# Mutating a nanobody against the toxin RelG

The starting design was a 124-residue nanobody set against the bacterial toxin RelG.

Target sequence: MGYKVTWHETAVEDLRRLDEAGAREFVDKVDDHLSEDPLALGKPLKGIFRGLFRYRCGDYRVIYSIDRQEERLVVLTVGHGKEVYRKPG

Starting nanobody: QVKLEESGGGLVQAGGSLRLSCAASERTSRMVAAAWFRQAPGAEREFVAVIQFGVGSTYYADSVKGRFTISRDNAKVTVYLQMNNLKREDTAVYFCAVIDLSLVGGRLKPDVYWGQGTQVTVSS

A model of the two together, with the target as the first chain:
């Protein structure tokens, strides 16, 4: 059992916006795989983003923060390289 | 548009303390971090401290570690910098920054909002 994963409301909103067929598999990958070793599997961000990490799986990318002592992982932002734009309305 | 307003600066004797505040005009839904920077006359703006959203991790420039503490209000978009044991080299204009971060097409899309700055002057 690895890090406890929490999906922040902004990340949940991002997943809903993306509405992609592969989202379920991606969420499972974060919950089951990234959570086991988020320091090794992700890449640390630099500069003003110090303390945040990036993880890429296929076309999905996430930004997350971690607490090593409490073994917690919070997903903050989700993006997709093939993002489909929808016109509002 | 998010507007930031710093306060708490002023003139203080070396060894003294000040607490800076940074208030945002509105909560941004995508804020991932808030930070303090400072700029002395004739120098480049330099990093001081950052607090990240989520787990609440903090990071400090080596020159201020152990003396400065960054924090944020639980319910508000207010960020603080507690400055203790101030030294003459801490004299600068202090700027807060709030960072929103999105991924668009898989690329980072940061939006950084800066305050106008507050002067801190440390005298002998």
């Amino acid at each position: 059992m690895g890090y406890k994963v929490t999906w922040h409301e902004t990340a949940v909103e991002d997943l809903r916006r993306l509405d992609e067929a592969g989202a379920r598999e991606f969420v499972d990958k974060v919950d089951d795989h990234l959570s086991e070793d988020p320091l090794a599997l992700g890449k640390p961000l630099k500069g003003i983003f110090r303390g945040l990490f990036r993880y890429r799986c296929g076309d999905y990318r996430v930004i997350y923060s971690i607490d090593r002592q409490e073994e917690r992982l919070v997903v903050l932002t989700v993006g997709h390289g093939k993002e489909v734009y929808r016109k509002p309305g | 548009q998010v507007k930031l307003e710093e306060s708490g600066g002023g003139l203080v004797q070396a060894g003294g303390s000040l607490r800076l505040s940074c208030a945002a005009s509105e909560r941004t839904s995508r804020m991932v971090a808030a930070a303090w920077f400072r700029q002395a006359p004739g120098a480049e703006r330099e990093f001081v401290a950052v607090i990240q959203f989520g787990v609440g991790s903090t990071y400090y420039a080596d020159s201020v570690k152990g003396r400065f503490t960054i924090s944020r209000d639980n319910a508000k978009v207010t960020v603080y910098l507690q400055m203790n044991n101030l030294k003459r080299e801490d004299t600068a204009v202090y700027f807060c920054a709030v960072i929103d971060l999105s991924l668009v097409g898989g690329r980072l899309k940061p939006d950084v909002y800066w305050g106008q700055g507050t002067q801190v002057t440390v005298s002998s």

Residues are numbered sequentially along each chain, not by an antibody scheme. All structures and outcomes here were computed from models of the interface, not measured.

The binder's CDR3 lay across the target's strands, with Leu103 against target residues 61–63 and 77–79. Binder Ile99, Leu101 and Pro110 gathered around target Phe49, in a neighboring loop. In CDR2, Val55 met target residues 65–67 and Val74, while Arg30 in CDR1 formed a salt bridge to target Asp14, on a helix.

Each trial was compared with the parent sequence, the best design up to that point. All mutations are in the binder.

## Trial 1: p.Gly54Arg/p.Leu101Tyr/p.Leu103Ile/p.Arg107Gly

Gly54 grazed target Ser65, Val74 and Leu76, Leu101 met target Phe49 and Ile63, and Leu103 spanned the strands. Arg107 had no consistent partner. Predicted binding was greatly reduced, and the set was dropped. No reliable pose emerged. Charge or bulk at largely nonpolar sites may have been responsible, but no mutation could be singled out.

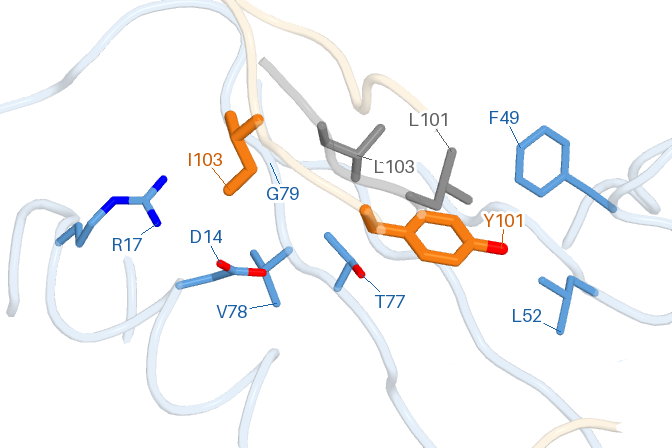
Binder p.Leu103Ile/p.Leu101Tyr near target Phe49, Leu52 and Thr77, with old side chains gray, new ones orange and target residues blue. These views use one predicted model apiece and draw its polar contacts as dashes; only those that persist from model to model count as bonds in the text.

## Trial 2: p.Gly105Arg/p.Gly106Val

In CDR3, Gly105 brushed target His80, Gly81 and Glu83, and Gly106 made a backbone hydrogen bond with His80. Predicted binding was essentially unchanged, so the parent sequence stayed. Arg105 took over the His80 bond and reached target Gly81, Glu83 and Tyr85, while Val106 leaned on target Arg61. Binder Leu101 lost its backbone bond to target Thr77, so gains and losses may have canceled.

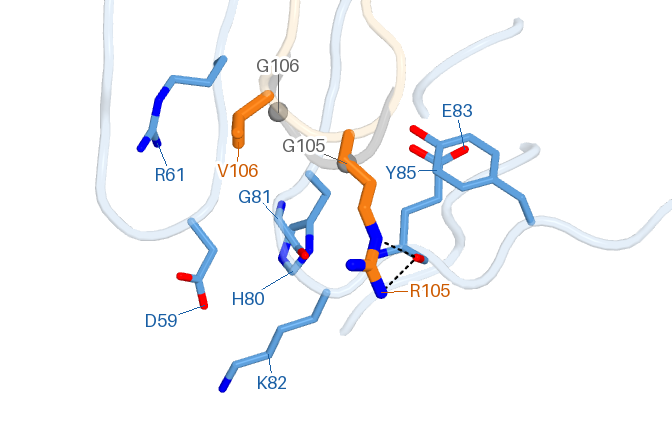
Binder p.Gly105Arg/p.Gly106Val beside target Arg61, His80, Glu83 and Tyr85.

## Trial 3: p.Val32Leu/p.Ile99Leu/p.Gly106Phe/p.Val112His

Val32 touched target Leu52 and Leu76, Ile99 touched target Ile48 and Phe49, and Gly106 bonded to target His80. Val112 had no regular contact. The combination was predicted to be deleterious and was discarded. The model could not place this binder with confidence, leaving the cause unresolved.

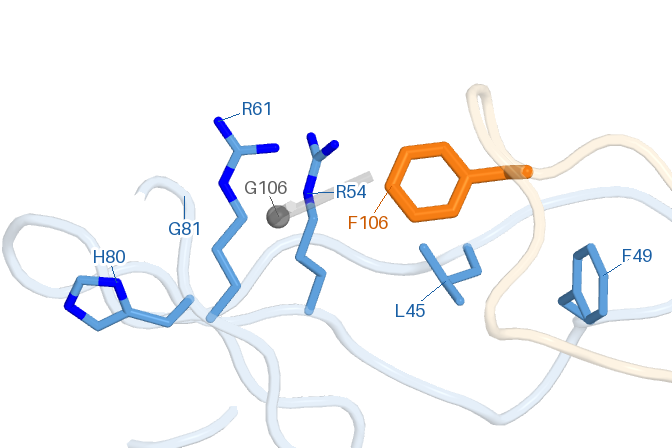
Binder p.Gly106Phe laid onto the parent's pose, near target Arg54, Arg61 and His80.

## Trial 4: p.Val55Ile/p.Leu108Asp

Val55 rested on target Ser65, Ile66, Asp67 and Val74, with a backbone bond to Ser65. Leu108 met target Leu45 and Ile63. This variant was predicted to bind worse and was not kept. Its pose was uncertain. A carboxylate against nonpolar side chains is a plausible cost, though Ile55 may also have contributed.

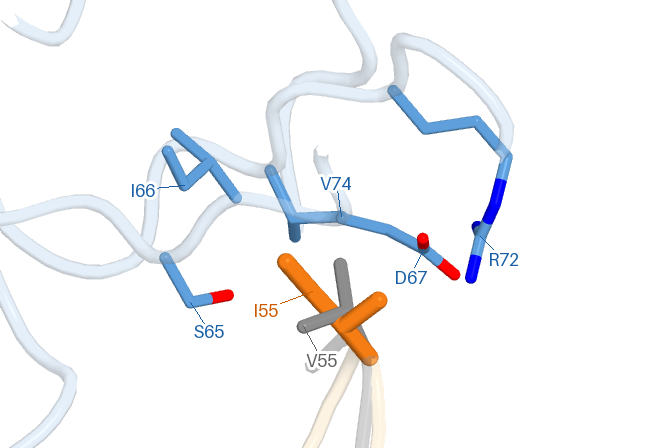
Binder p.Val55Ile laid onto the parent's pose, beside target Ser65, Ile66, Asp67 and Val74.

## Trial 5: p.Leu103Glu/p.Gly105Asn

Leu103 covered target residues 61–63 and 77–79, and Gly105 skimmed target His80, Gly81 and Glu83. The modelled interaction got weaker, and the parent sequence stood. No dependable pose was found. Burying glutamate where leucine had been would probably cost more in lost hydration than nearby target Arg61 could repay.

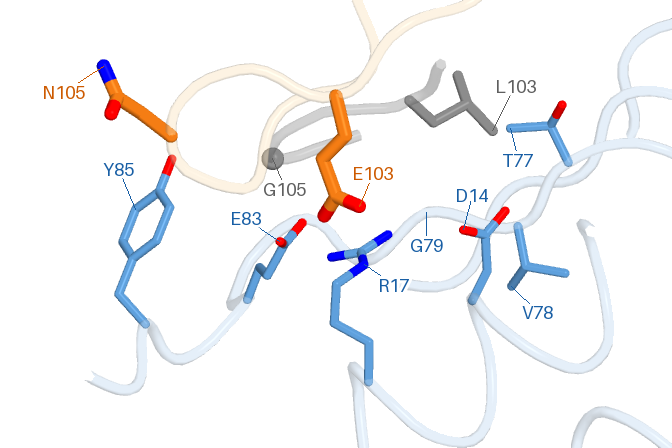
Binder p.Leu103Glu/p.Gly105Asn laid onto the parent's pose, near target Thr77, Gly79 and Glu83.

## Trial 6: p.Ala33Val/p.Ser102Arg/p.Lys109Val/p.Pro110Thr

Ala33 in CDR1 and Lys109 in CDR3 had no stable partners. Ser102 grazed target Thr77, and Pro110 lay against target Phe49. Predicted binding improved, and all four mutations entered the parent sequence.

Val33 now joined Thr110 against target Phe49, Val109 reached target Tyr85, and Arg102 remained marginal. Binder Val104 gained contact with target Glu83, and Gly105 bonded to the backbone of target His80, although Leu101 lost its bond to target Thr77. Extra nonpolar cover for the two aromatic rings likely helped, but no mutation was tested alone.

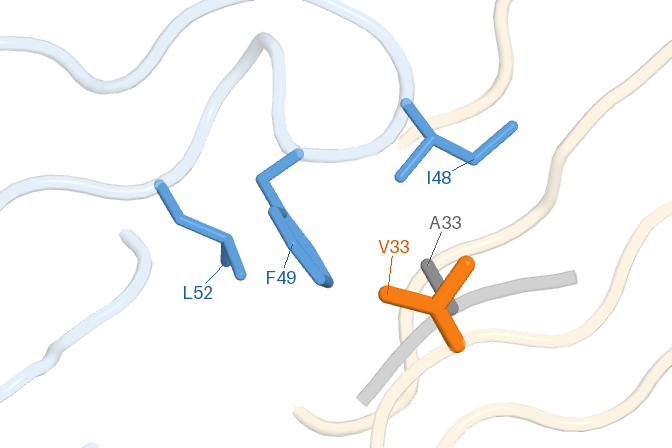
Binder p.Ala33Val beside target Ile48, Phe49 and Leu52.

## Trial 7: p.Phe53Tyr/p.Gly105Ala

Phe53 in CDR2 made no lasting contact, whereas Gly105's backbone bonded to target His80 and Glu83. The pair was expected to reduce affinity and was set aside. Tyr53 found no partner, and Ala105 kept neither bond. Binder Val104 also left target Glu83, and Val109 left target Tyr85, suggesting that CDR3 had shifted.

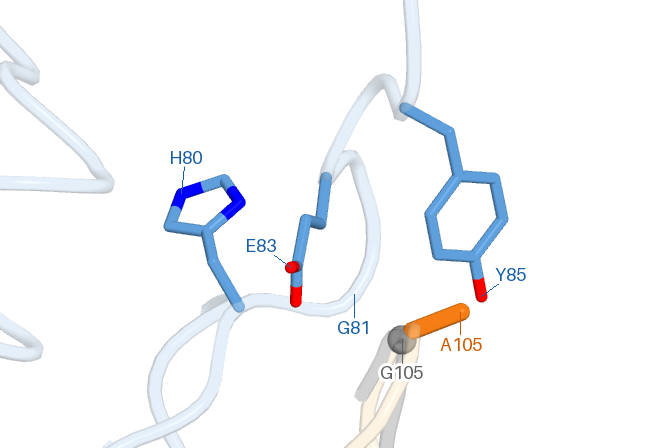
Binder p.Gly105Ala near target His80, Gly81, Glu83 and Tyr85.

## Trial 8: p.Leu103Val/p.Val104Asn

Leu103 bridged the target's strands, and Val104 sat against target Glu83 and Tyr85. Predicted binding was reduced, so neither mutation was retained. Asn104 hydrogen-bonded to the backbone of target Tyr85, but Val103 reached only target Arg61 and Gly79. Valine was probably too short to fill leucine's place.

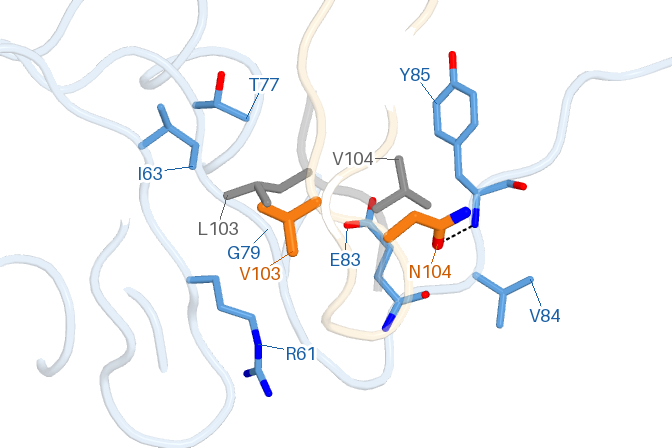
Binder p.Leu103Val/p.Val104Asn with target Arg61, Ile63, Gly79 and Tyr85.

## Trial 9: p.Gln52Arg/p.Tyr59Phe

Both CDR2 residues faced a target loop, Gln52 touching its Gly51 and Leu52, and Tyr59 its Arg50 and Gly51. The modelled interaction weakened, and the parent sequence was kept. Arg52 bonded to the backbone of target Ile48, but Phe59 lost its contacts and binder Val55 left target Ser65 and Ile66. Binder Ser29 newly met target His8, so the nanobody seems to have tilted at CDR2's expense.

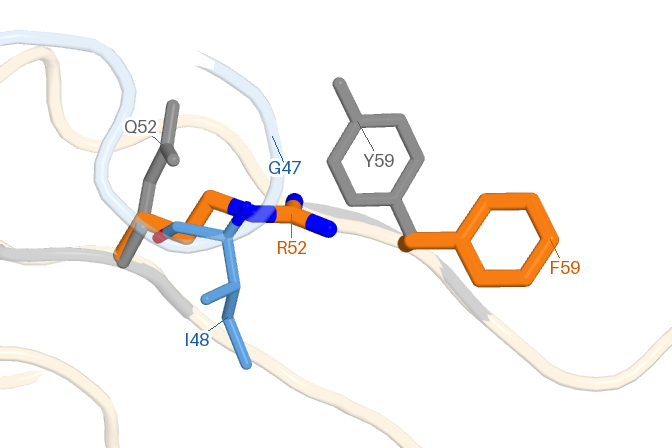
Binder p.Gln52Arg/p.Tyr59Phe near target Gly47 and Ile48, with the old binder laid onto the new pose.

## Trial 10: p.Leu101Thr/p.Leu103Ile

Leu101 contacted target Phe49 and Ile63, next to Leu103 on the strands. These mutations were predicted to be deleterious and went no further. Thr101 made a backbone bond to target Thr77 but gave up both nonpolar contacts, and Ile103 no longer reached target Val78. Side chains that branch close to the backbone apparently covered this surface less well than leucine.

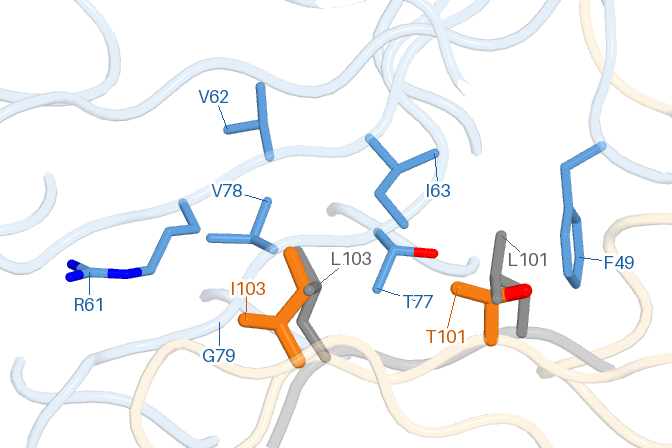
Binder p.Leu103Ile/p.Leu101Thr with target Phe49, Ile63, Thr77 and Val78.

## Trial 11: p.Arg27Asn/p.Arg30Lys/p.Gly106Leu/p.Leu108Arg

Arg27 had no steady partner, while Arg30 bonded to the backbone of target Thr10 and paired with target Asp14. Gly106's backbone bonded to target Arg54, and Leu108 touched target Ile63. The variant was predicted to bind far worse and was rejected. Without a trustworthy pose the cause was unclear, although position 108 had again exchanged a nonpolar side chain for a charge.

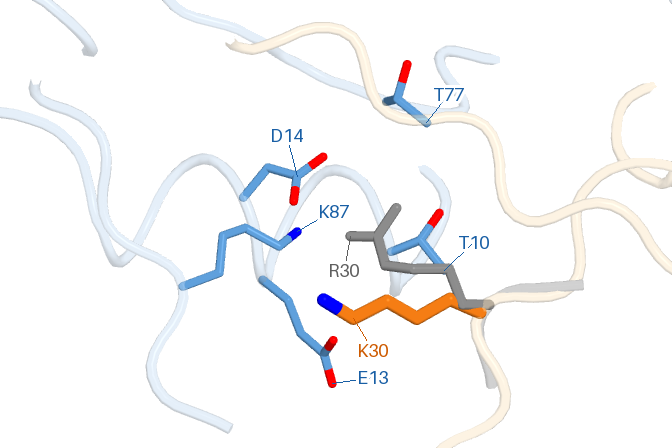
Binder p.Arg30Lys near target Thr10, Glu13 and Asp14.

## Trial 12: p.Ser29Arg/p.Ser57Arg/p.Leu103Thr/p.Gly105Ala

Ser29 brushed target His8, Glu9 and Thr10, and Ser57 brushed target Ile66. Leu103 lay across the strands, and Gly105 bonded to target His80 and Glu83. Predicted binding fell, leaving the parent sequence in place. Arg29 formed a salt bridge with target Glu9, and Arg57 bonded to the backbone of target Ile66. However, Thr103 kept only target Arg61, and Ala105 disengaged. Peripheral polar gains apparently could not offset the central losses.

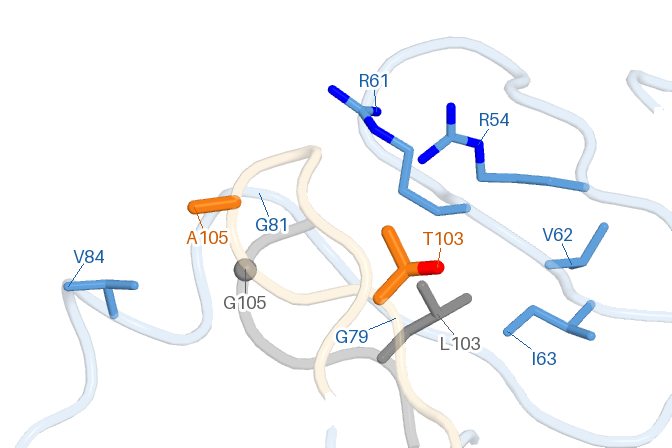
Binder p.Leu103Thr/p.Gly105Ala near target Arg61, Ile63, Gly79 and Gly81.

## Trial 13: p.Leu101Phe/p.Arg102Lys/p.Gly106Ser/p.Leu108Phe

Leu101 and Leu108 shared target Ile63, with Leu101 also meeting target Phe49. Arg102 skimmed target Thr77, and Gly106 bonded to target Arg54. The set was expected to reduce affinity and was not adopted. Yet Phe101 added target Leu52, Leu76 and Thr77, Phe108 added Phe49, and Ser106 met target Arg61. Binder Gly105 lost its bond to target His80, but the contacts did not clearly explain the result.

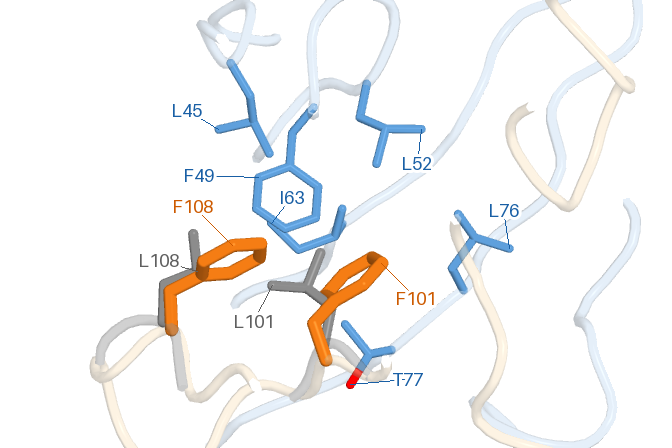
Binder p.Leu101Phe/p.Leu108Phe among target Phe49, Leu52, Ile63 and Leu76.

## Trial 14: p.Gly105Pro/p.Gly106Arg

These glycines made backbone bonds, Gly105 to target His80 and Glu83, and Gly106 to target Arg54. The modelled interaction became weaker, and both glycines stayed. Pro105 rested on target Gly81 and Glu83 without hydrogen bonding, and Arg106 only grazed target Arg61. Binder Val104 and Val109 both left target Tyr85. Proline's rigidity and lack of an amide hydrogen may have disturbed the loop.

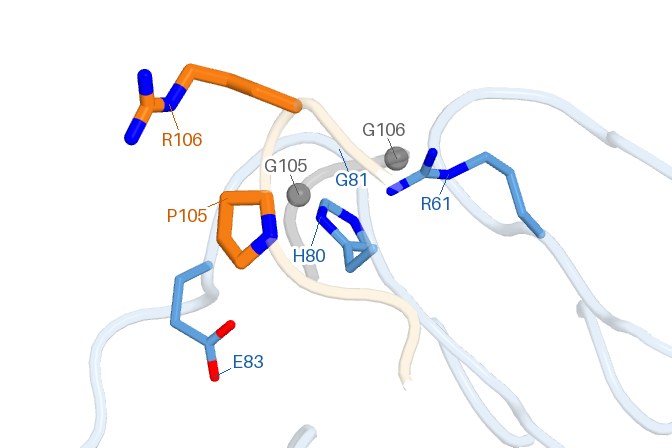
Binder p.Gly105Pro/p.Gly106Arg beside target Arg61, His80, Gly81 and Glu83.

## Trial 15: p.Arg30Leu/p.Ala35Leu/p.Val50Leu/p.Gly105Leu

Arg30 engaged target Thr10 and Asp14, Ala35 and Val50 lightly touched target Ile48, and Gly105 bonded to target His80 and Glu83. The variant was predicted to bind worse and was abandoned. Leu30 met target His8, Thr10 and Leu76 but could not form a salt bridge. Leu35 and Leu50 found no partners, Leu105 merely leaned on target Glu83, and binder Val55 left target Ser65 and Ile66. The lost polar bonds probably contributed.

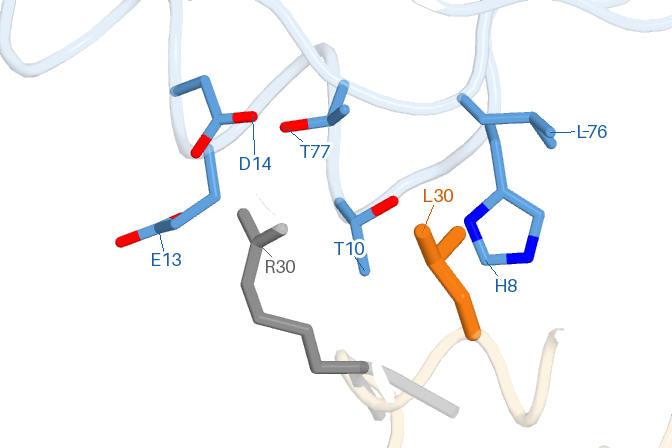
Binder p.Arg30Leu near target His8, Thr10, Asp14 and Leu76.

## Trial 16: p.Ala35Gly/p.Leu103Tyr

Ala35 was at the edge of target Ile48, and Leu103 covered target residues 61–63 and 77–79. The pair was predicted to be roughly neutral, and the parent sequence remained. Gly35 made no contact, but Tyr103 preserved leucine's whole footprint and added a backbone bond to target Thr77. This site apparently had room for a ring, though binder Val104 and Val109 lost contacts with the target nearby.

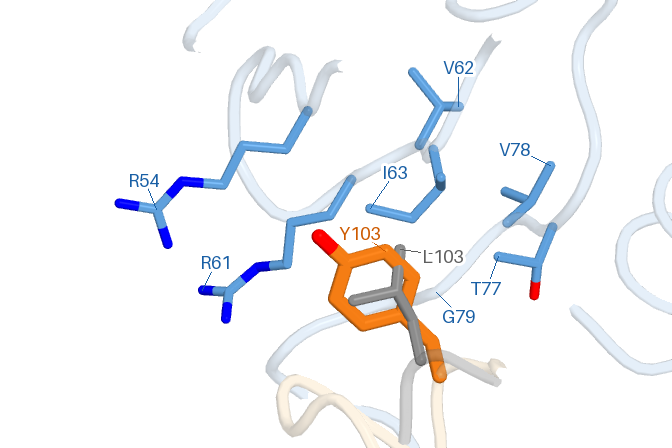
Binder p.Leu103Tyr against target Arg61, Ile63, Thr77 and Gly79.

## Trial 17: p.Arg27Thr/p.Gly54Arg/p.Leu101Phe/p.Leu103Ile

Arg27 had no regular contact, and Gly54 hovered by target Ser65, Val74 and Leu76. Leu101 met target Phe49 and Ile63, with Leu103 alongside on the strands. Predicted binding dropped sharply, and the set was discarded. No convincing pose emerged. Phe101 and Ile103 had each appeared in variants that still docked, which cast suspicion on Arg54 in the binder without isolating it.

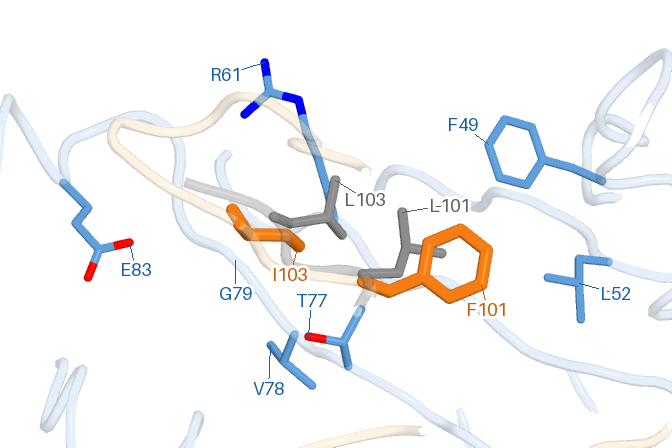
Binder p.Leu103Ile/p.Leu101Phe near target Phe49, Leu52, Thr77 and Val78.

## Trial 18: p.Gln52Thr/p.Gly54Val

Gln52 lay against target Gly51 and Leu52, while Gly54 made only glancing contact with target Ser65, Val74 and Leu76. The pair was expected to enhance affinity greatly, and both mutations joined the parent sequence.

Val54 settled onto target Val74 and Leu76, and Thr52 just brushed target Arg50 and Leu52. Binder Arg30 gained a salt bridge to target Glu13, and Val32 met target Leu52, although Val55 and Gly105 each lost a backbone bond. Valine likely covered a nonpolar patch that glycine had left open, but the smaller Thr52 may also have helped the binder sit better.

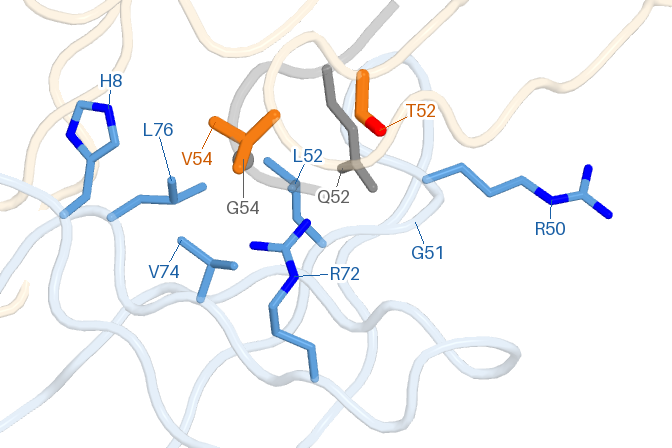
Binder p.Gln52Thr/p.Gly54Val with target Arg50, Leu52, Val74 and Leu76.

## Trial 19: p.Val54Glu/p.Leu101Trp

Val54 covered target Val74 and Leu76, and Leu101 sat against target Phe49 and Ile63. The modelled interaction got much weaker, so neither mutation was kept. The pose could not be established. Glutamate would put a charge on a nonpolar patch and tryptophan could crowd its site, and either might explain the loss.

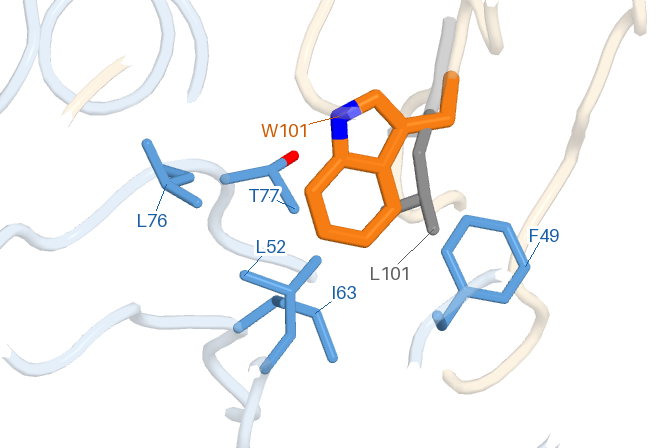
Binder p.Leu101Trp among target Phe49, Leu52, Ile63 and Leu76.

## The resulting design

The best design came from trial 18 and carried p.Ala33Val/p.Gln52Thr/p.Gly54Val/p.Ser102Arg/p.Lys109Val/p.Pro110Thr. It was predicted to bind far better than the starting design, with a confidently modelled interface.

Final nanobody: QVKLEESGGGLVQAGGSLRLSCAASERTSRMVVAAWFRQAPGAEREFVAVITFVVGSTYYADSVKGRFTISRDNAKVTVYLQMNNLKREDTAVYFCAVIDLRLVGGRLVTDVYWGQGTQVTVSS

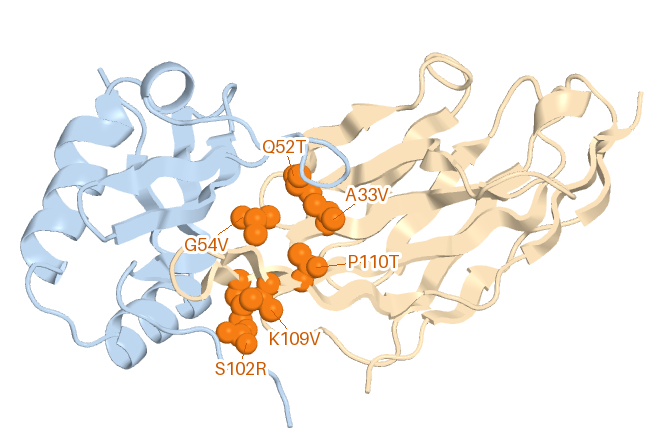
The whole final complex, with the target pale blue, the binder pale orange and side chains that differ from the start as orange spheres.

## What RelG wants from a binder

The predictions favored closely fitted nonpolar side chains across the target's strands and adjoining loop. Binder position 103 suited leucine, or tyrosine, spanning target residues 61–63 and 77–79. Leu101 and Leu108 covered target Ile63, while Val32, Ile99, Leu101 and Thr110 surrounded target Phe49. Valine at binder position 54, introduced with Thr52, suited target Val74 and Leu76, and valines at 104 and 109 suited target Tyr85.

Around the edges, the favored designs kept binder Arg30 for target Glu13 and Asp14, Val55 against target residues 65–67, and Tyr59 against target Arg50 and Gly51. They also kept glycines at 105 and 106, although arginine and valine together were tolerated there.

The predictions disfavored variants with charge at binder positions 54, 103 or 108, isoleucine, valine or threonine at 103, or a ring or threonine at 101. Because mutations always came in groups, these are patterns rather than isolated effects. New contacts at the rim did not improve predicted binding when the central fit was lost.